The target was a LytTR family DNA-binding domain-containing protein from an unclassified Roseobacter, or possibly just one domain of it.

Its sequence was: MPDVVFLRRLPDELGKDLVHVSADGHYLDVATHLGQERILMRFSDALAELDGYEGVRVHRSHWVALDAIVAVEQTGRRVFVILSDGHRVPVSQAHQPALTEHGFQV

We started from this 89-residue minibinder: QNYEFEVELIDLDTGEYYRIKFASPENFPAGALYFINVAKKYKVNAKENILELYKKLYKYYKKEKDKKLKEKFKEAMIELIKLYKELSQ

Predicted complex (target, then binder):
Amino acid sequence: MPDVVFLRRLPDELGKDLVHVSADGHYLDVATHLGQERILMRFSDALAELDGYEGVRVHRSHWVALDAIVAVEQTGRRVFVILSDGHRVPVSQAHQPALTEHGFQV
Amino acid sequence: QNYEFEVELIDLDTGEYYRIKFASPENFPAGALYFINVAKKYKVNAKENILELYKKLYKYYKKEKDKKLKEKFKEAMIELIKLYKELSQ
Repeated sequence: MPDVVFLRRLPDELGKDLVHVSADGHYLDVATHLGQERILMRFSDALAELDGYEGVRVHRSHWVALDAIVAVEQTGRRVFVILSDGHRVPVSQAHQPALTEHGFQV
Repeated sequence: QNYEFEVELIDLDTGEYYRIKFASPENFPAGALYFINVAKKYKVNAKENILELYKKLYKYYKKEKDKKLKEKFKEAMIELIKLYKELSQ
């Protein structure tokens, strides 16, 4: 955890406890337990730098920290993770196996 | 297995299932508030799940020593009782 490269990009006031990283064009919206920050960075590069942080990619545009998952909602074939900051994040069908592998059976 | 508790709701207008699986106990107050939001937004069969969820919250409320988290449990429990009474009319 202390050696996770991605955390070096965050301003000090955000801390190091990630909740959610989402892609929006060339920017990432990064949420921690202390706030939010927008970073100019490709999502694929962020995923590589998040190596070592306990989290999972749940969608082509979304990565979530495992300890930030409050609940998982299933409605028909749709799956969402409910995060500690109140966000409801879709889990694509392609990424459901990864979520299950981390103990969140879907 | 990272789920501690699960509720299943049926949308009474469409027959669609909403299954909400709650993760770790420290997040139960946030999960309960989300459940309440779903139950208020959609016509769902929430009543029996409220009692079970309330019992889960009470179990952890009694043991919780952190004042801020204990208050979140209490607030969520109060909102569950309000919803139960509303659905019982």

The site lay along the target's strand from Val70 to Thr75, with Arg78, Ile82, Arg88 and the end of the chain around Gln105 nearby. Against it, the binder set its second strand, first helix and neighbouring loops. All structures and outcomes here were computed, so experiments might tell a different story.

A script chose the substitutions, and we began with Q1M+Y18N. The binder's Gln1 had grazed the target's Gly103, and its Tyr18 had rested on Thr75. The mutant's affinity was estimated to be close to that of the starting design, which we kept. Met1 lay against target Gly103 and Phe104, and Asn18 hydrogen-bonded to Glu73 and Thr75. The binder's Asn2 lost some contacts, so gains and losses may have cancelled.

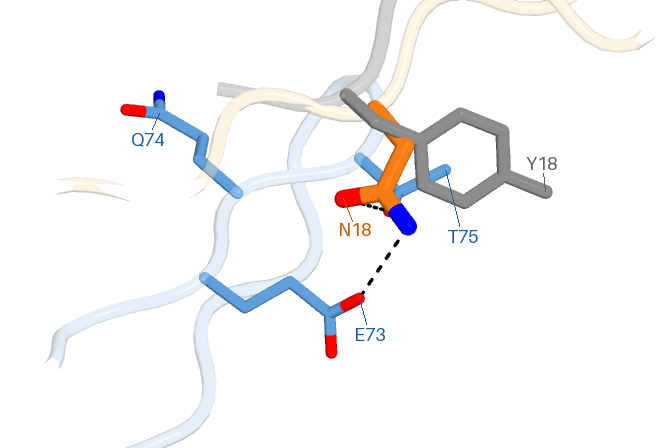
Y18N beside target Glu73, Gln74 and Thr75, with the old side chain gray, the new one orange and the target blue. In every panel, a dashed line is a polar contact in that particular model; a bond that most other predictions lack is treated as absent in the text.

Next came Y3F+Y17T. The binder's Tyr3 had leaned on target Val72, Phe104 and Gln105, hydrogen-bonding to the Gln105 backbone, while Tyr17 only skimmed the surface. Put simply, the mutant was predicted to stick about as before, and we set it aside. Phe3 kept the packing without the hydrogen bond, suggesting that the hydroxyl was dispensable. Thr17 remained peripheral.

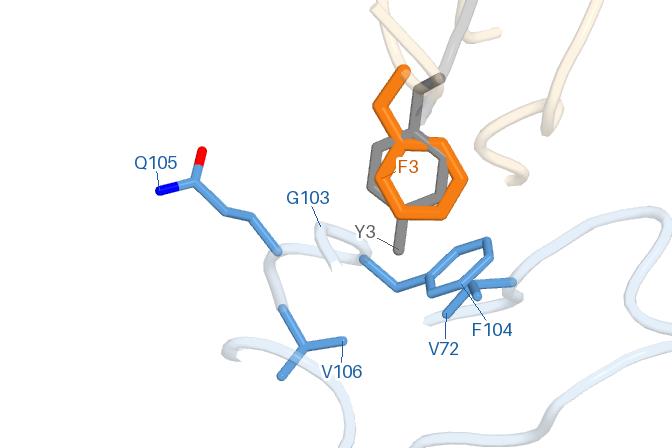
Y3F near target Val72, Phe104 and Gln105.

In F22W+Y34R, the binder's Phe22 had only brushed target Val70 and Ala71. Tyr34, on the first helix, had hydrogen-bonded to Glu73 and Arg88 and pressed against both, as well as Ile82. With this pair included, the binder was expected to fall far behind the best design so far. No reliable pose emerged. Arginine might have been repelled by target Arg88, or tryptophan might have been too bulky.

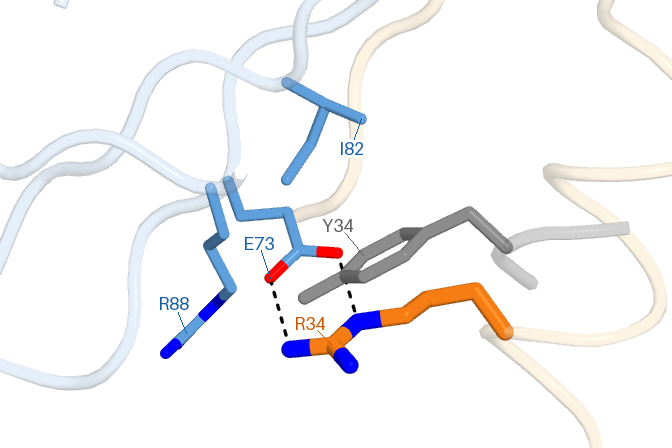
Y34R with target Glu73, Ile82 and Arg88.

Then we had R19Q+A23W. The backbone of the binder's Arg19 had paired with target Gln74, and Ala23, in a loop, had paired with and rested on Val70. Predicted affinity dropped relative to the best design so far. Gln19 kept its backbone bond, but Trp23 lost Val70 and lay on Ala71, Val72 and Phe104 instead. Perhaps the large ring disrupted the end of the strand pairing.

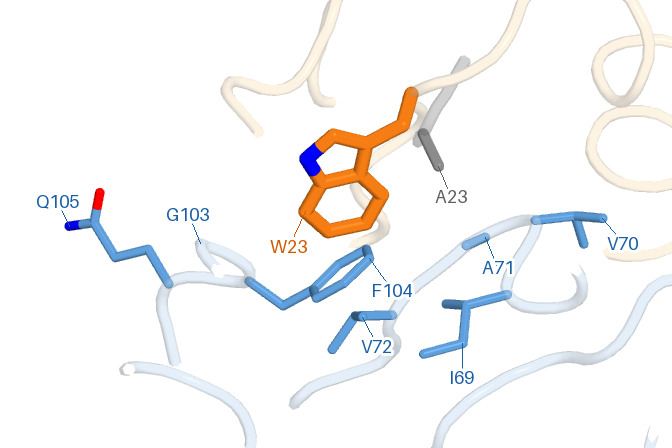
A23W among target Val70, Ala71, Val72 and Phe104.

We then examined Y18Q+Y34H, replacing the binder's tyrosines over target Thr75 and over Glu73, Ile82 and Arg88. Modelled binding was diminished. Gln18 hydrogen-bonded to Glu73 and Thr75, much as asparagine had. His34 held Glu73 and Ile82 but missed Arg88, so the smaller ring's shorter reach was the likelier problem.

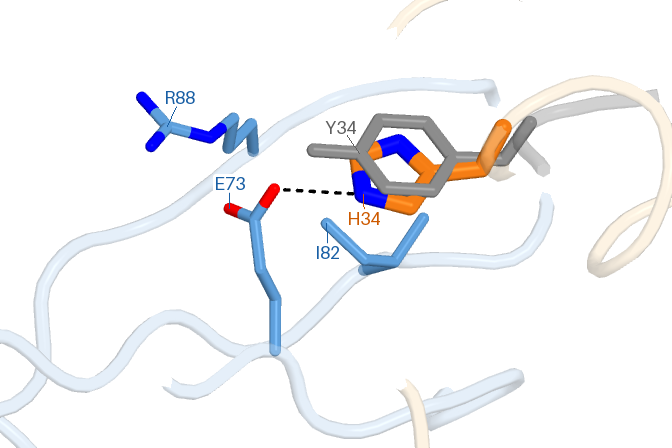
Y34H with target Glu73, Ile82 and Arg88.

F22W+N27F changed the binder's peripheral Phe22 along with Asn27, which had sat against target Val70 from the first helix. Computed binding came out far weaker than for the best design so far, with no trustworthy pose. Either enlarged side chain could have caused crowding, although Trp22 had now appeared in two large losses.

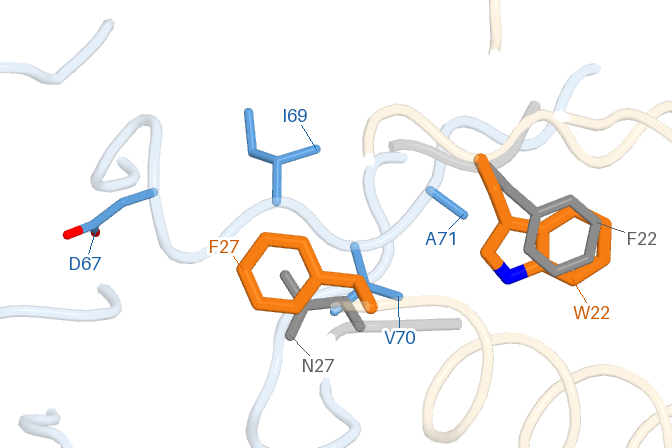
N27F and F22W near target Asp67, Ile69, Val70 and Ala71.

In N2K+Y34E, the binder's Asn2 had touched target His102, Gly103 and Phe104, while Tyr34 had bridged Glu73 and Arg88. This mutant's affinity was estimated to be far below that of the best design so far. We had no dependable pose to read, but glutamate would have put a negative charge beside Glu73 and removed the ring from Ile82.

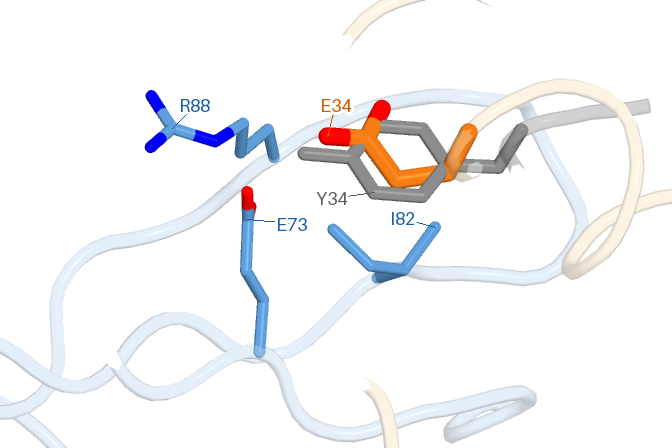
Y34E with target Glu73, Ile82 and Arg88.

Y3L+N27D replaced the binder's ring on target Val72, Phe104 and Gln105, and its amide against Val70. In short, the mutant was predicted to stick less tightly. Leu3 touched only Gln105, and Asn2 lost contacts, while Asp27 still met Val70. Reduced packing may have contributed, as may the new negative charge near target Asp67.

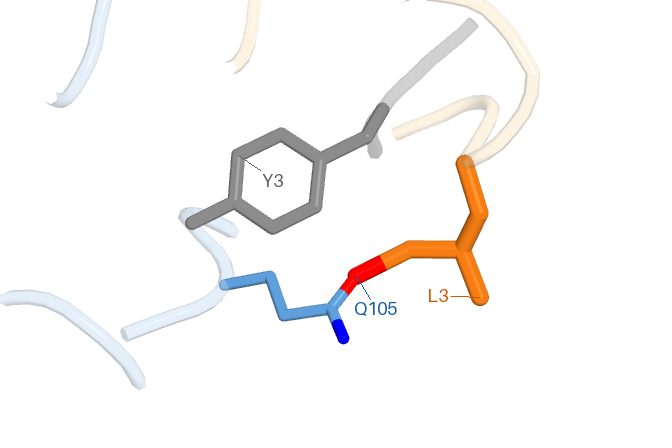
Y3L beside target Gln105, with the old binder laid onto the new pose.

Y18F+Y34R took the hydroxyl from the binder's ring on target Thr75 and again replaced the tyrosine spanning Glu73, Ile82 and Arg88. Carrying these, the binder was expected to badly underperform the best design so far. It found no convincing pose. Position 18 had already tolerated a bigger change, so suspicion fell on Arg34.

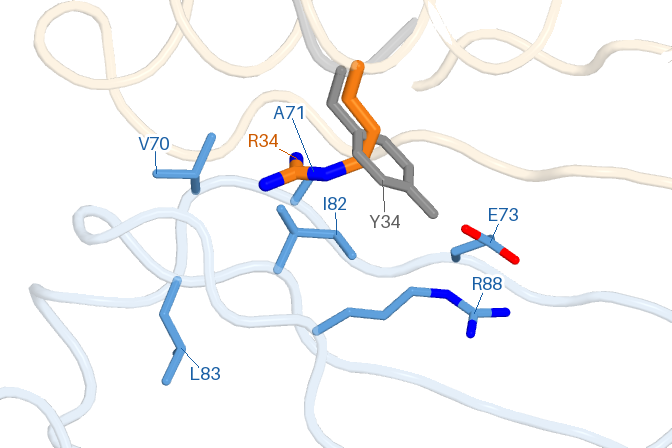
Y34R near target Glu73, Ile82 and Arg88, with the mutant laid onto the earlier design's pose.

Next was E4N+A23T. The binder's Glu4 had made no lasting contact, and Ala23 had paired with target Val70. Predicted affinity improved, and this became the best design so far. Thr23 kept the pairing, hydrogen-bonded to the Ile69 and Val70 backbones, and nestled against those residues, Ala71 and Phe104. A small, branched side chain with a hydroxyl seemed to suit the spot better than tryptophan had. Asn4 made no steady contact here, though we could not rule out a contribution, and Asn2 lost its hold on target His102 and Gly103.

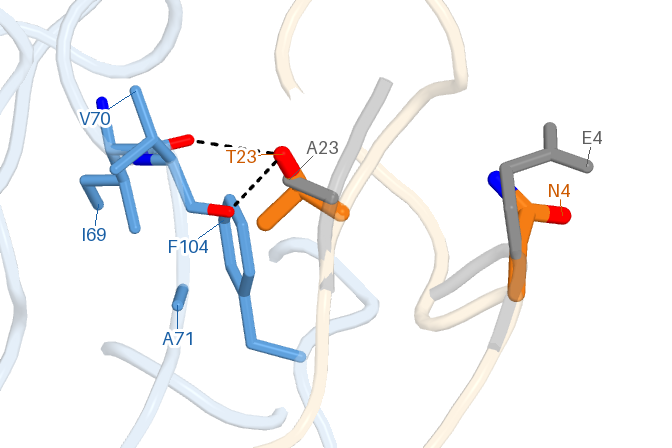
A23T and E4N, with target Ile69, Val70, Ala71 and Phe104.

On that new background we examined R19Y+Y34M. The binder's Arg19 had paired with target Gln74, and Tyr34 still spanned Glu73, Ile82 and Arg88. Modelled binding was sharply diminished, and no pose was credible. Methionine offered a greasy surface but could not reproduce tyrosine's hydrogen bonds, a plausible cause, although Tyr19 might also have hurt.

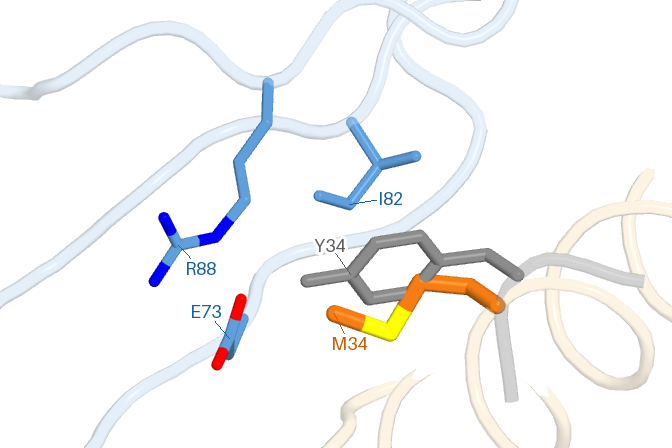
Y34M with target Glu73, Ile82 and Arg88.

Q1K+Y34N changed the binder's Gln1, by then resting on target Phe104, and the same bridging tyrosine. Computed binding came out much weaker than for the best design so far, again without a reliable pose. Asparagine could form hydrogen bonds, but was probably too short to span Glu73 and Arg88. The part played by Lys1 stayed unknown.

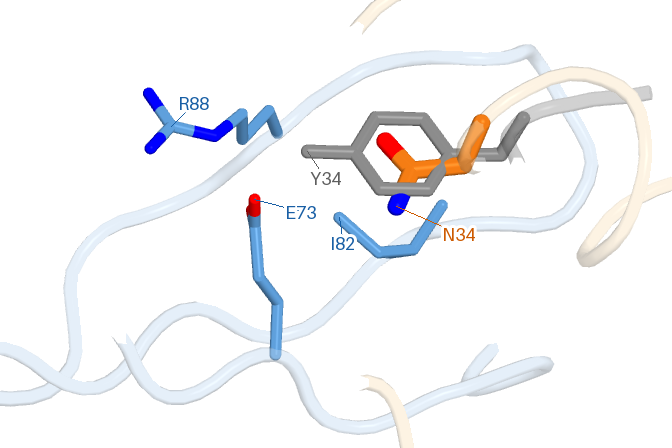
Y34N with target Glu73, Ile82 and Arg88.

Then came Y3F+K21I. The binder's Tyr3 and Lys21 both lay against target Gln105 at this point, and the Lys21 backbone paired with Val72. The mutant's affinity was estimated to exceed that of the best design so far, and we carried both substitutions forward. Ile21 kept the pairing and added packing on Val72, while Phe3 made no steady contact. A branched, strand-favouring hydrophobe beside a valine seemed the likelier source of the gain. Elsewhere, the binder's Arg19 and Asn27 gained hydrogen bonds to Gln74 and the Asp67 backbone, though Tyr34 lost touch with Arg88.

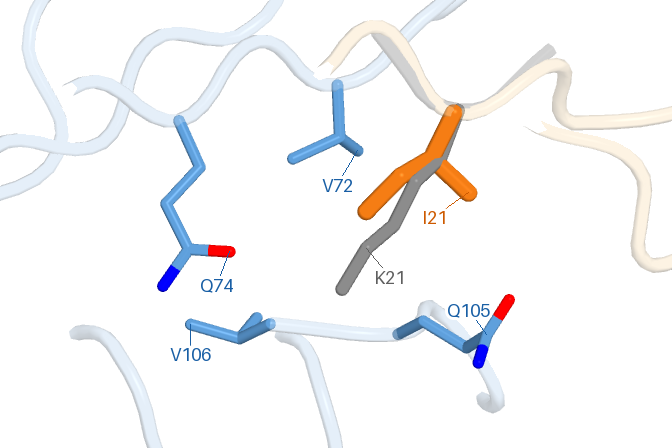
K21I among target Val72, Gln74 and Gln105.

In Y17T+A39V, the binder's Tyr17 had only grazed target Gln74 through Gly76, and Ala39, on the first helix, had no stable contact. Put simply, the mutant was predicted to stick more tightly, and it became the best design so far. Neither new residue engaged the target any further, although the binder's Glu16 regained packing on Thr75. The contacts did not really explain this gain.

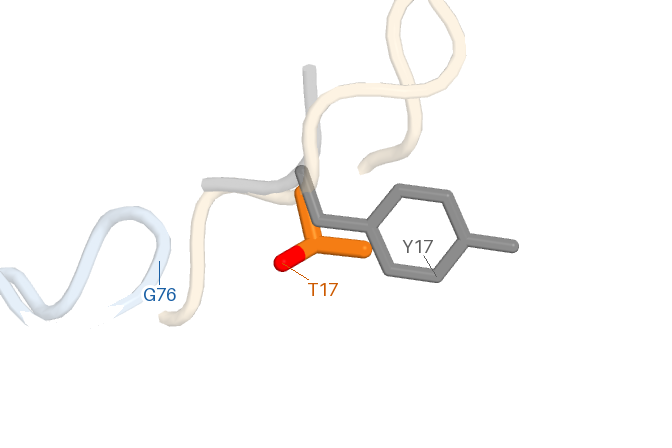
Y17T near target Gly76.

E16I+Y18F changed binder residues that both rested on target Thr75, with Glu16 also forming a salt bridge to Arg78. With these included, the binder was expected to track the best design so far closely, and we left them behind. Both new side chains still lay on Thr75. The salt bridge was gone, suggesting that it was not essential.

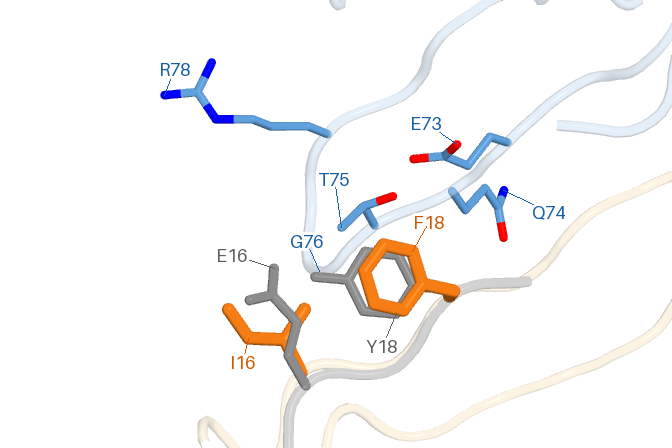
E16I and Y18F near target Thr75 and Arg78.

Y42L+K67P involved a loop and the third helix of the binder, where neither residue had steadily touched the target. Predicted affinity was about the same, and we did not keep the pair. The new residues also stayed off the interface, which probably explained the small effect, although the binder's Tyr18 picked up packing on target Glu73.

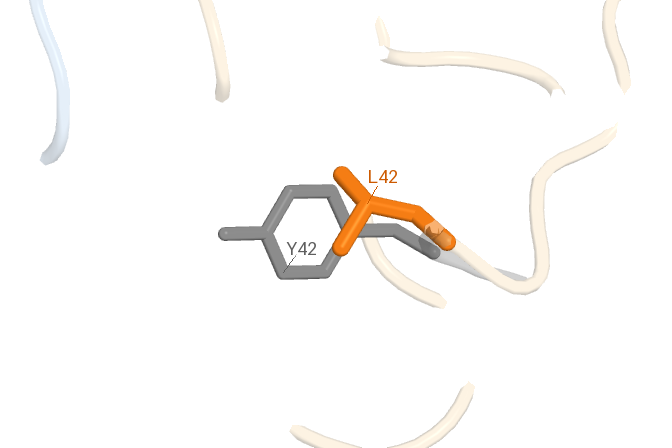
Y42L, with no target residue close enough to be drawn.

We next examined I21W+A30L. The binder's Ile21 had rested on target Val72 and Gln105, and Ala30, on the first helix, on Val70. Modelled binding was greatly diminished. Trp21 additionally reached Gln74 and Leu30 reached Ser84, but the binder's Arg19 and Asn27 lost hydrogen bonds. The added bulk may have pushed a close-fitting interface out of position.

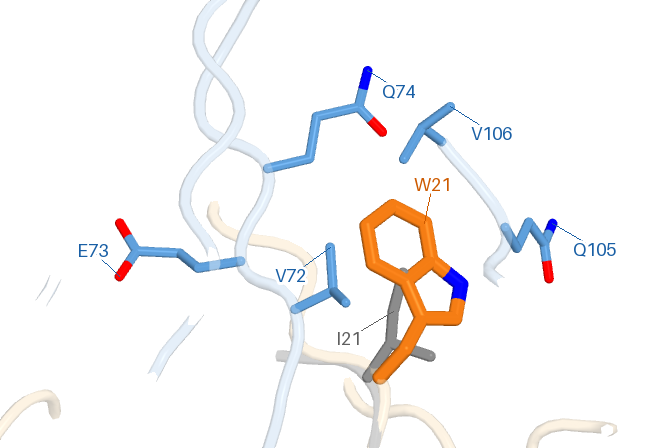
I21W among target Val72, Gln74 and Gln105.

In R19N+Y34L, the binder's Arg19 had held target Gln74 by backbone and side chain, and Tyr34 had engaged Glu73 and Ile82. Computed binding came out far weaker than for the best design so far, with no believable pose. Leucine could not hydrogen-bond to Glu73, and the shorter asparagine may have lost its grip on Gln74.

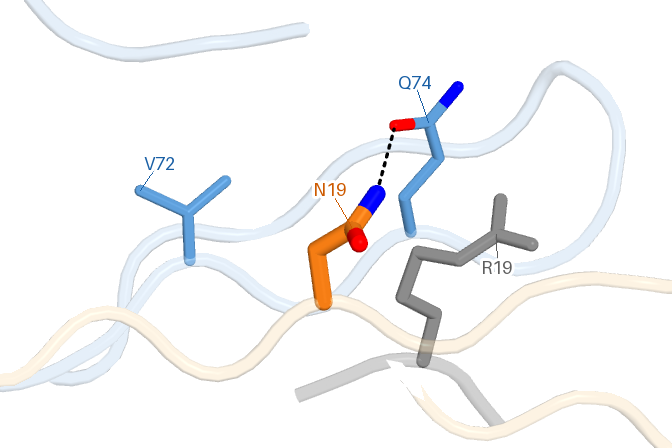
R19N near target Val72 and Gln74.

The overall best therefore carried Y3F+E4N+Y17T+K21I+A23T+A39V and was predicted to bind far better than the starting design. In its confidently modelled interface, the binder's Asn4 hydrogen-bonded to target Gln105, and Tyr34 again reached Arg88.

Its sequence was: QNFNFEVELIDLDTGETYRIIFTSPENFPAGALYFINVVKKYKVNAKENILELYKKLYKYYKKEKDKKLKEKFKEAMIELIKLYKELSQ

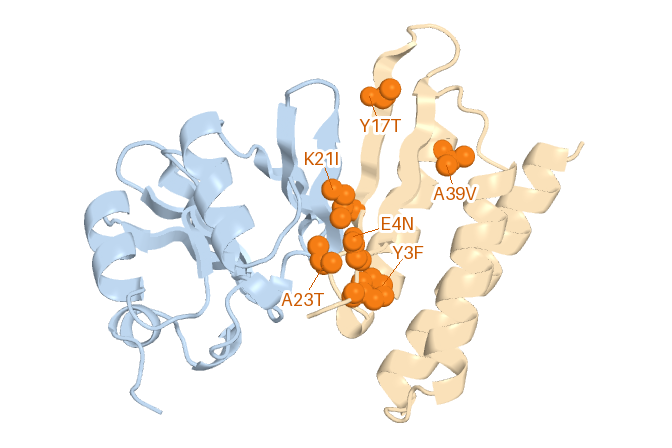
The final complex, with the target pale blue, the binder pale orange and the changed side chains as orange spheres.

So what did this target want? The predictions favored a binder strand paired with target Val72 and Gln74, with a compact hydrophobe such as isoleucine at binder position 21 and a small hydrogen-bonding threonine at 23, against Ile69 and Val70. On the helix, they favored keeping Asn27 and Ala30 over target Val70 and, above all, Tyr34, whose ring covered Ile82 while its hydroxyl could reach Glu73 and Arg88. Every mutant that replaced this tyrosine fared worse, though each carried a second substitution. Arg19 also looked worth keeping against target Gln74, while binder positions 16 and 18 were more forgiving. The things to avoid, on these predictions, were losing Tyr34 and adding bulk at binder positions 21 to 23, 27 or 30, where a close fit seemed to matter more than extra contact.